Engineer: The target is a Clostridia protein, the transcriptional regulator TetR C-terminal Firmicutes type domain-containing protein.

Target sequence: MGKNLKFVNEKHEKNYISLINKFVSKINKDIDVVLKLISIDEVYNIAKEYIKGTTIEFKELLNDSRMTNTALFIGELAYSFLIKKFAVKSISSTRNLDTDTRNFIINLLDSYATLDKQKISCA

Starting minibinder: MKEDEEELEEKISRMMDAYEKLYEKVEKINKDGKVDELFWLFALKMFRRILKLEEKLNKLEKKQ

The predicted pose of the binder on its target:
């Protein structure tokens, strides 16, 4: 039983563990964020078809017609961490995030250390 | 109250508009690491704030 404040639910955690086992040789803090995001069940059910070895075919994933608006937001956010460029186009769909998923993403972004430092530099 | 919801919706809308304008500008410059990295980090901060404001708005809309 995984009591984990970092995951939306137990299914999300299981999905993540499956992914990280495949990516252990390439893991870093940015890749870890990518895996935590695409392992969210709404995204993972589609994303698992686009994982080839340690490569995620994001362009194909983000164009898959089965992707809901919220899955697109999560997928685009994950892609942003992979390429280190902001690639989110689906910002208007964030209203549709359920509470657990929203809180997970907020907490994930909070734990990403550079955001707090950027607050100070923007002043 | 409905005025509070309208103020919050307007703030969210302004932040989304600012993001879209910045996104378009960065997309045109999409060649190098430095401008993209600063925008990426700033945009993550904007998203966190938008997500929090949307949570607050959702709670207000549920009240009678």
């Amino acid at each position: 039983m995984g009591k984990n404040l970092k995951f939306v639910n137990e299914k999300h955690e299981k999905n993540y563990i499956s992914l990280i086992n495949k990516f252990v040789s390439k893991i870093n803090k940015d890749i870890d964020v990518v895996l935590k995001l695409i392992s969210i069940d709404e995204v993972y059910n589609i994303a698992k078809e686009y994982i080839k070895g340690t490569t995620i075919e994001f362009k194909e994933l983000l164009n898959d017609s089965r992707m809901t608006n919220t899955a697109l937001f999560i997928g685009e956010l994950a892609y942003s961490f992979l390429i280190k460029k902001f690639a989110v186009k689906s910002i208007s769909s964030t209203r549709n995030l359920d509470t657990d998923t929203r809180n997970f993403i907020i907490n994930l972004l909070d734990s990403y250390a550079t955001l707090d430092k950027q607050k100070i530099s923007c002043a | 109250m409905k005025e509070d919801e309208e103020e919050l919706e307007e703030k969210i809308s302004r932040m989304m508009d600012a993001y879209e304008k910045l996104y378009e500008k960065v997309e045109k410059i999409n060649k190098d690491g430095k401008v993209d990295e600063l925008f990426w980090l700033f945009a993550l901060k904007m998203f966190r704030r938008i997500l929090k404001l949307e949570e607050k708005l959702n709670k207000l809309e549920k009240k009678q």

Analyst: Every structure and effect on binding here is a computed prediction, presumably a reasonable guess, and none is measured.

Engineer: Does W40F together with N58V in the binder leave binding unchanged?

Analyst: No, predicted binding goes up. In helix 2, F40 keeps tryptophan's packing against target S80, F81, K84, K85 and F86, but gives up Y112 and a hydrogen bond to the S80 backbone. V58 loses a hydrogen bond to target R95 and only grazes T99 and R102. The smaller ring may fit more easily, though either substitution could be responsible. This mutant becomes the template, the design that further substitutions build on.

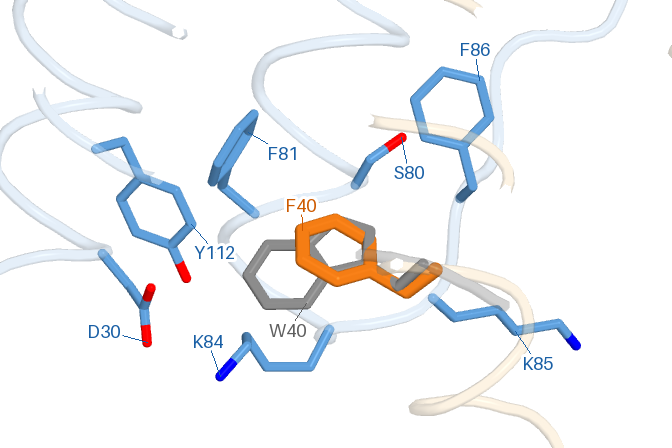
W40F, with the old side chain in gray, the new in orange, and target residues including S80, F81, F86 and Y112 in blue. In every panel, a dashed line is a polar contact in that particular model; the discussion ignores those that don't recur across predictions.

Engineer: Should E27M with A43L go into the affinity-maturation round?

Analyst: No; the pair is predicted to undermine binding, and the mutant cannot be placed reliably on the target. Binder E27 in helix 1 has no lasting contact, whereas A43 in helix 2 rests against target F86. Leucine may be too bulky there, but this pair cannot separate the two effects.

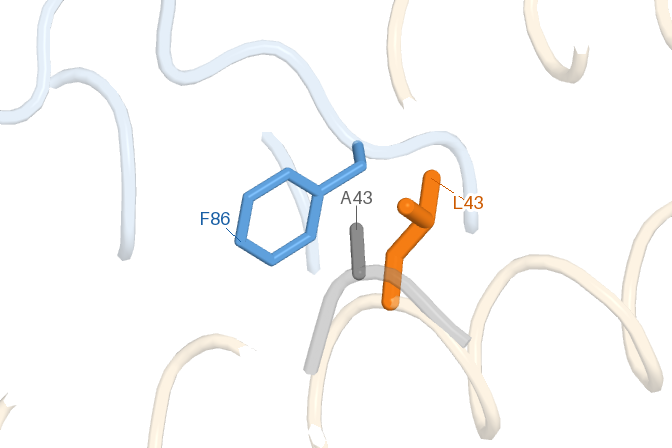
Binder substitution A43L beside target F86.

Engineer: Would you expect F47A to help this binder engage the target?

Analyst: No, I expect it to hinder engagement. Binder F47, midway along helix 2, lies against target F73, L77, F86, I91, T94 and L109, while alanine just brushes I91. In this template, the lost hydrophobic packing apparently goes uncompensated, so the mutant is set aside.

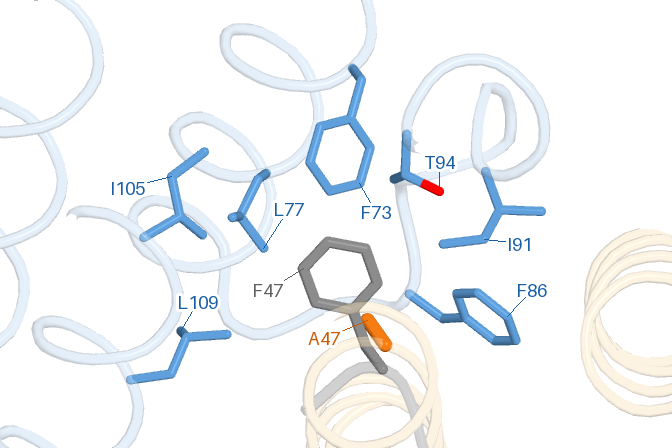
F47A among target F73, L77, F86, I91, T94 and L109.

Engineer: How would you characterise the impact of E9Y with Y19Q on the bound state?

Analyst: The modelled bound state is destabilised, so neither is kept. In helix 1, Y9 packs against target R95, which glutamate hardly reaches. Q19 still meets target F86 and I91 but lacks tyrosine's hydrogen bond to the V88 backbone, and packing shifts elsewhere. Losing that bond and the ring is a plausible cause, though E9Y may contribute.

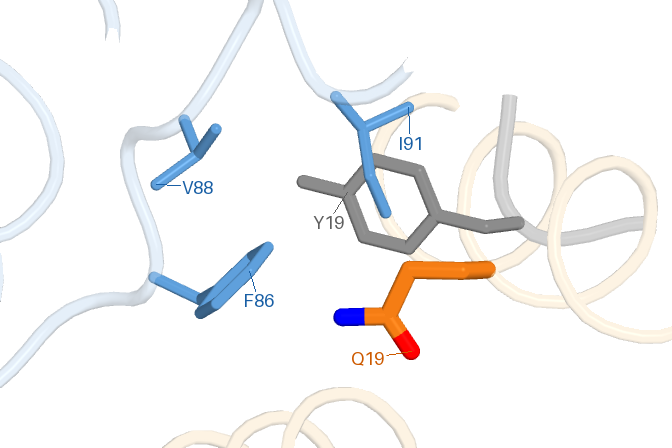
Y19Q with target F86, V88 and I91.

Engineer: Is it correct to say that the D36E mutant outperforms the template in binding the target?

Analyst: No; it is predicted to underperform, so D36 stays. Near the start of helix 2, the longer glutamate adds a salt bridge to the existing contact with target K85. However, binder F39, L44 and I50 lose their packing against target F86, L109 and I91, respectively. The charge pair probably fails to repay that loss.

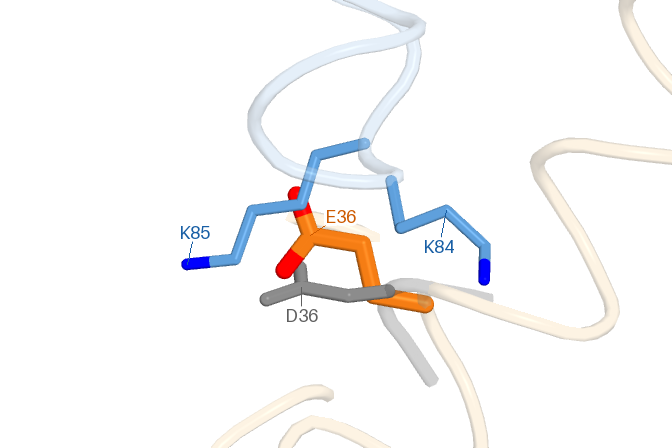
D36E near target K84 and K85.

Engineer: Is binding to the target diminished in the L51E mutant?

Analyst: Yes, predicted binding is greatly diminished, and no dependable bound arrangement emerges. Binder L51 in helix 2 nestles against target T94, I105 and I106. Glutamate would bring a charge into this largely nonpolar patch, where shedding its water is probably costly. The template keeps leucine.

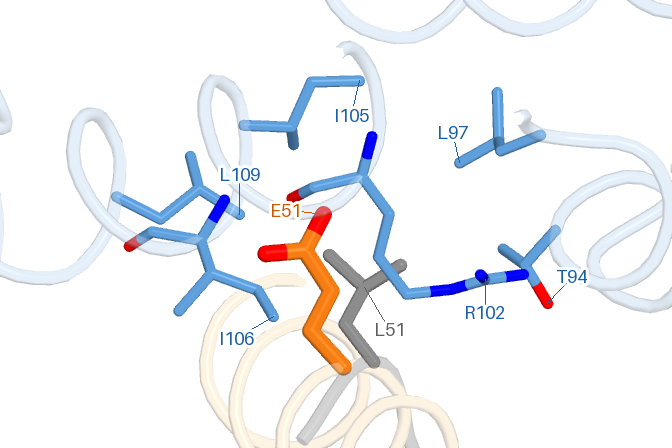
L51E laid onto the template's pose, with target T94, L97, R102, I105, I106 and L109.

Engineer: Does R48F with E55A leave binding unchanged?

Analyst: Yes, predicted binding is about the same, and the template stands. In helix 2, F48 gives up arginine's salt bridge to target D110 but still packs against L109 and D110 and adds I106. A55 only skims target I106, where glutamate packs, and binder K52 loses its bridge to target D110. New nonpolar contact may offset these losses.

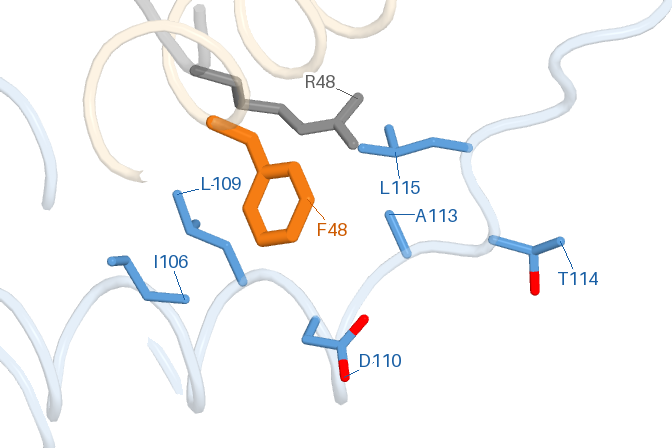
R48F beside target I106, L109, D110 and A113.

Engineer: Should Y19N go into the affinity-maturation round?

Analyst: No; it is predicted to undermine binding severely, leaving the binder's placement uncertain. Asparagine is probably too short and polar to replace a ring that covers target F86 and I91 while its hydroxyl reaches the V88 backbone. That fits the setback of the mutant containing Y19Q.

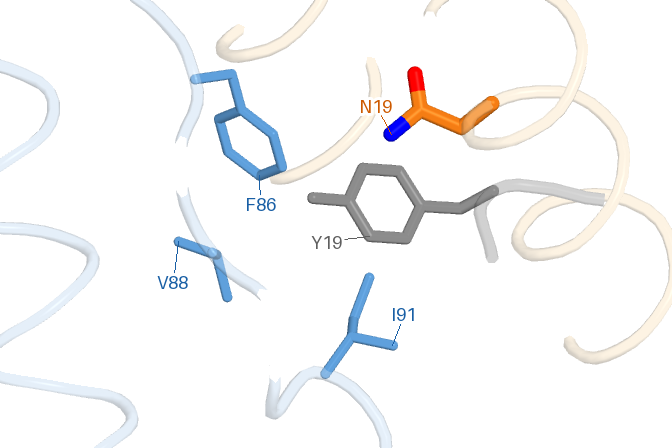
Y19N with target F86, V88 and I91.

Engineer: Would you expect L51V to help the binder engage the target?

Analyst: No, I expect it to hinder engagement badly, so it is dropped. There is no trustworthy complex to inspect, but valine is shorter and branches closer to the backbone, so it may not reach target T94, I105 and I106 as leucine does. Together with L51E, this suggests that the site needs shape as well as hydrophobicity.

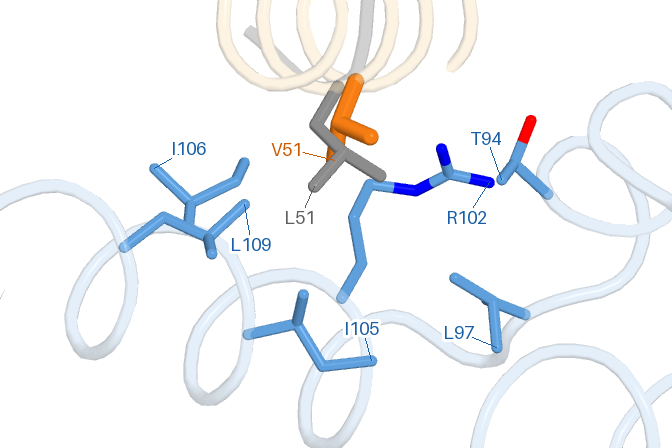
L51V among target T94, L97, I105 and I106.

Engineer: How would you characterise the impact of V35M on the bound state?

Analyst: The modelled bound state is stabilised, and M35 joins the template. The position lies in the loop between the binder's helices, where neither valine nor methionine holds a steady contact with the target. The contacts do not explain this gain.

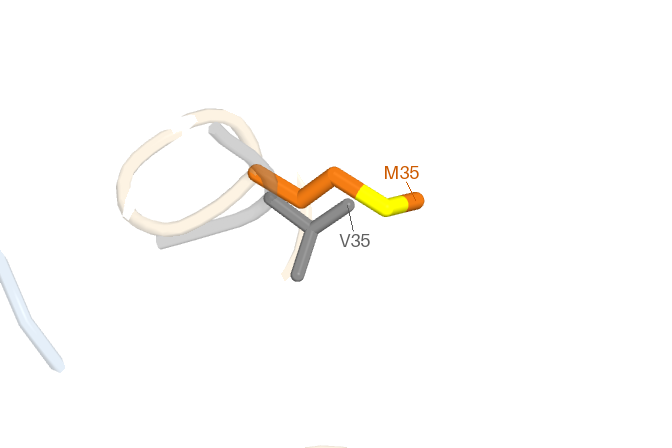
V35M in the binder, with no target residue near enough to draw.

Engineer: Is it correct to say that the K45R mutant outperforms the template?

Analyst: No; predicted binding is on par, so the template is unchanged. Both side chains place a positive charge on helix 2 without consistently reaching the target. Binder F47 loses contact with target L77, at no apparent cost.

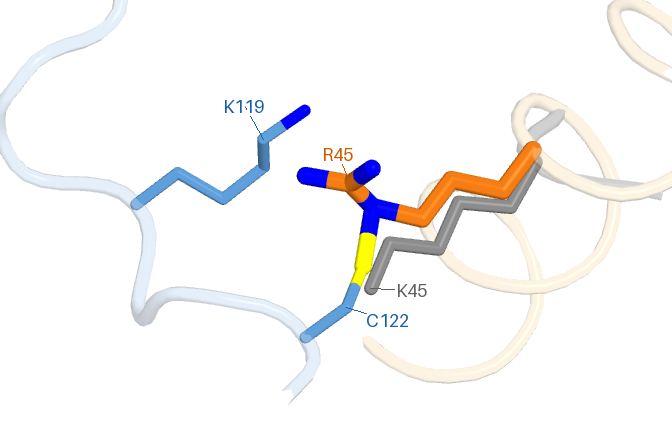
K45R with target K119 and C122.

Engineer: Is binding diminished in the E54Q mutant?

Analyst: No; predicted binding is enhanced, and Q54 enters the template. In helix 2, glutamate hydrogen-bonds to target T94 and forms a salt bridge with R102. Glutamine hydrogen-bonds to both and keeps the packing against them, although binder F47 slips from target L77. A neutral amide may satisfy these partners while costing less to bury than a carboxylate.

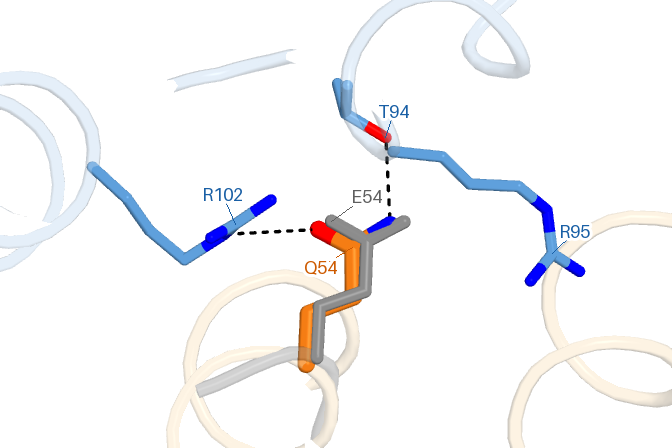
E54Q beside target T94, R95 and R102.

Engineer: Does E24F leave binding unchanged?

Analyst: Yes, predicted binding is essentially unchanged, and the substitution is not retained. Neither residue at this helix 1 position makes a lasting contact with the target, so the added ring presumably has nothing there to pack against.

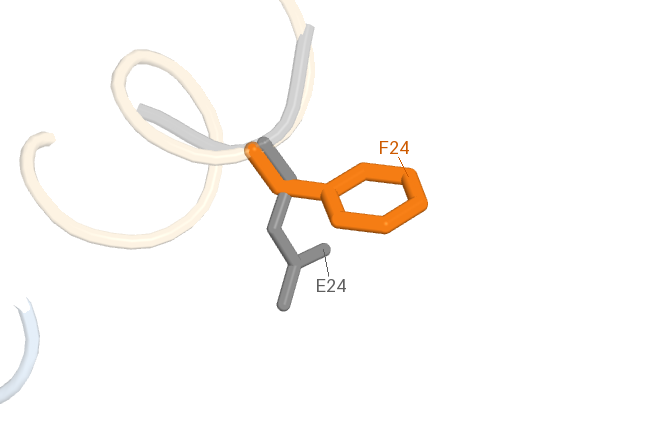
E24F in the binder, with no target residue within drawing range.

Engineer: Should E55I go into the affinity-maturation round?

Analyst: No; it is predicted to weaken binding. Glutamate in helix 2 touches target I106, while isoleucine also reaches R102 and N103, and binder F47 regains target L77. These added contacts do not explain the decline. Perhaps a branched, nonpolar side chain suits the helix or its polar neighbours less well.

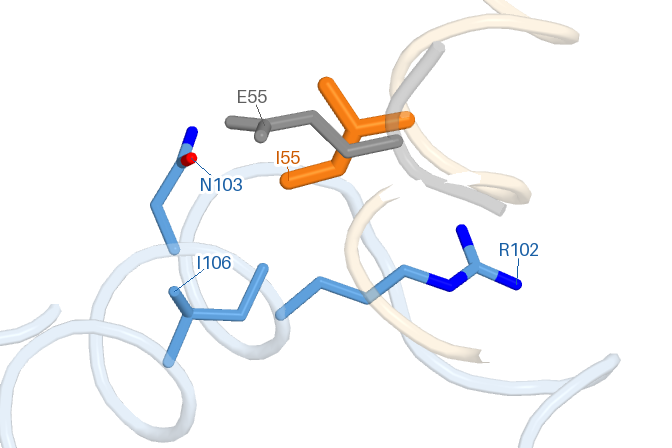
E55I next to target R102, N103 and I106.

Engineer: Would you expect K45R and F47A together to help engagement?

Analyst: Yes, they are predicted to help, and both enter the template. R45 just reaches target D116. A47 gives up the ring's contacts with target F73, F86 and V88 and only brushes I91. Meanwhile, binder Y19 gains packing against target V88, and binder L22 and Y23 settle against target F86 as binder F40 leaves it.

On earlier templates, F47A alone is unfavourable and K45R alone is neutral. Removing the ring may now let helix 1 move closer, but whether that depends on R45, M35 or Q54 is unresolved.

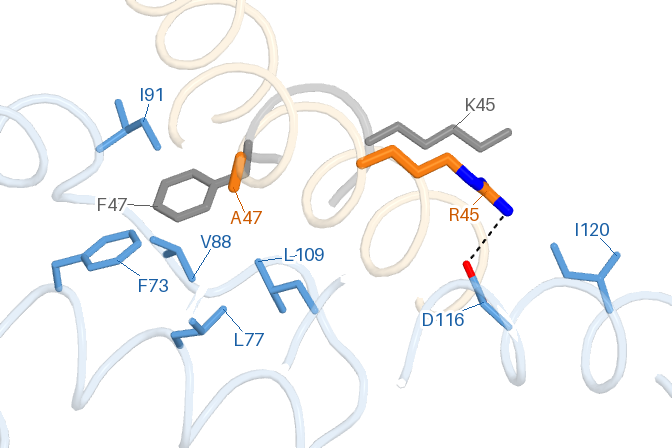
F47A and K45R with target F73, L77, V88, I91 and D116.

Engineer: How would you characterise the impact of E37G with R48I on the bound state?

Analyst: The modelled bound state is about as stable as before, so neither is adopted. In helix 2, G37 loses a salt bridge to target K84, and I48 keeps target L109 but loses D110. Target F86 trades binder L22 and Y23 for binder F40 and L44, so gains and losses may cancel.

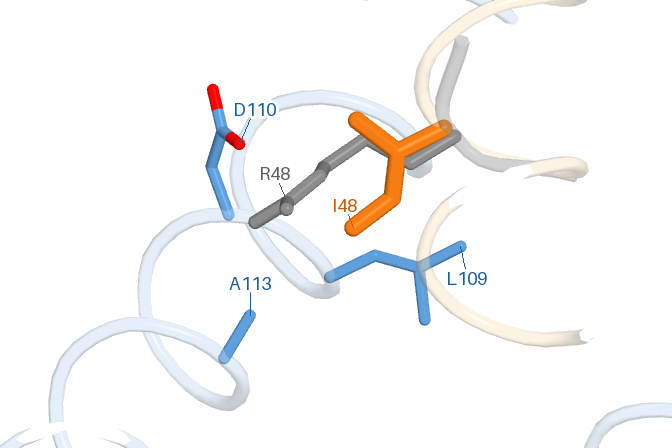
R48I beside target L109, D110 and A113.

Engineer: Is it correct to say that E27M alone outperforms the template?

Analyst: No; predicted binding is on par, and E27 stays. Methionine merely grazes target F86, where glutamate has no steady contact. This points to A43L as the likelier problem in the earlier pair, although the template has since changed.

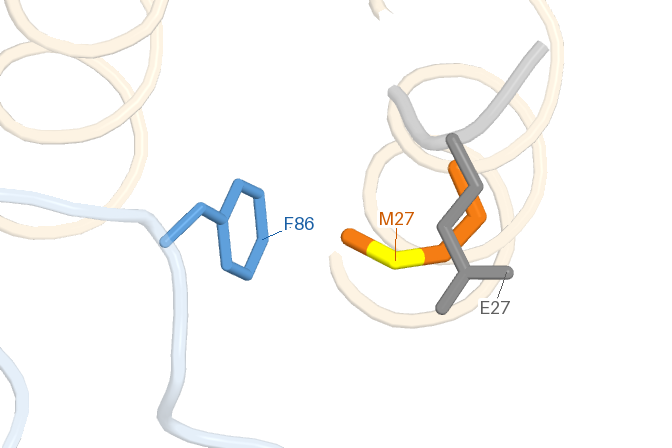
E27M near target F86.

Engineer: Which design comes out best overall?

Analyst: The one carrying V35M, W40F, K45R, F47A, E54Q and N58V. It is predicted to bind far better than the start, with a confidently modelled interface.

Its sequence: MKEDEEELEEKISRMMDAYEKLYEKVEKINKDGKMDELFFLFALRMARRILKLQEKLVKLEKKQ

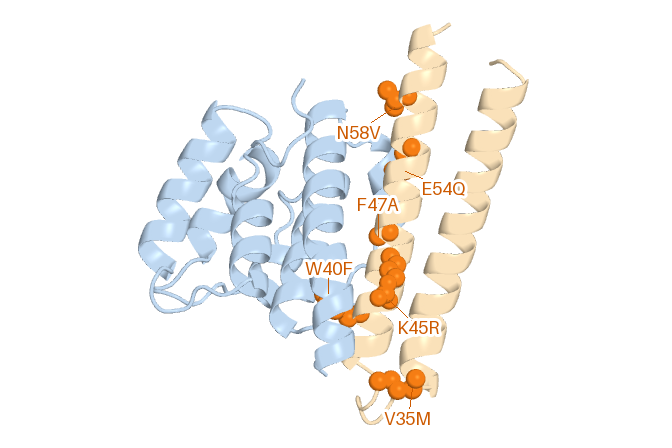
The final complex, with the target in pale blue, the binder in pale orange and side chains that differ from the start as orange spheres.

Engineer: What does this target want from a binder?

Analyst: The predictions favour closely fitted hydrophobic packing edged by hydrogen bonds. The clearest needs are tyrosine at binder position 19, against target F86, I91 and the V88 backbone, and leucine at binder position 51, against target T94, I105 and I106. Binder L22, Y23, V26, F39 and A43 also surround target F86. Neutral glutamine at binder position 54 suits target T94 and R102. Binder F40, beside target F81, and A47 are favoured only as parts of combinations, while M35 helps without an evident contact.

The predictions argue against shorter or more polar replacements at binder positions 19 and 51, glutamate at 36, isoleucine at 55 and probably bulk at 43. Positions 24, 27 and 48 appear more tolerant. An extra salt bridge or contact need not improve predicted binding, and the preferred size at position 47 seems to depend on the rest of the binder.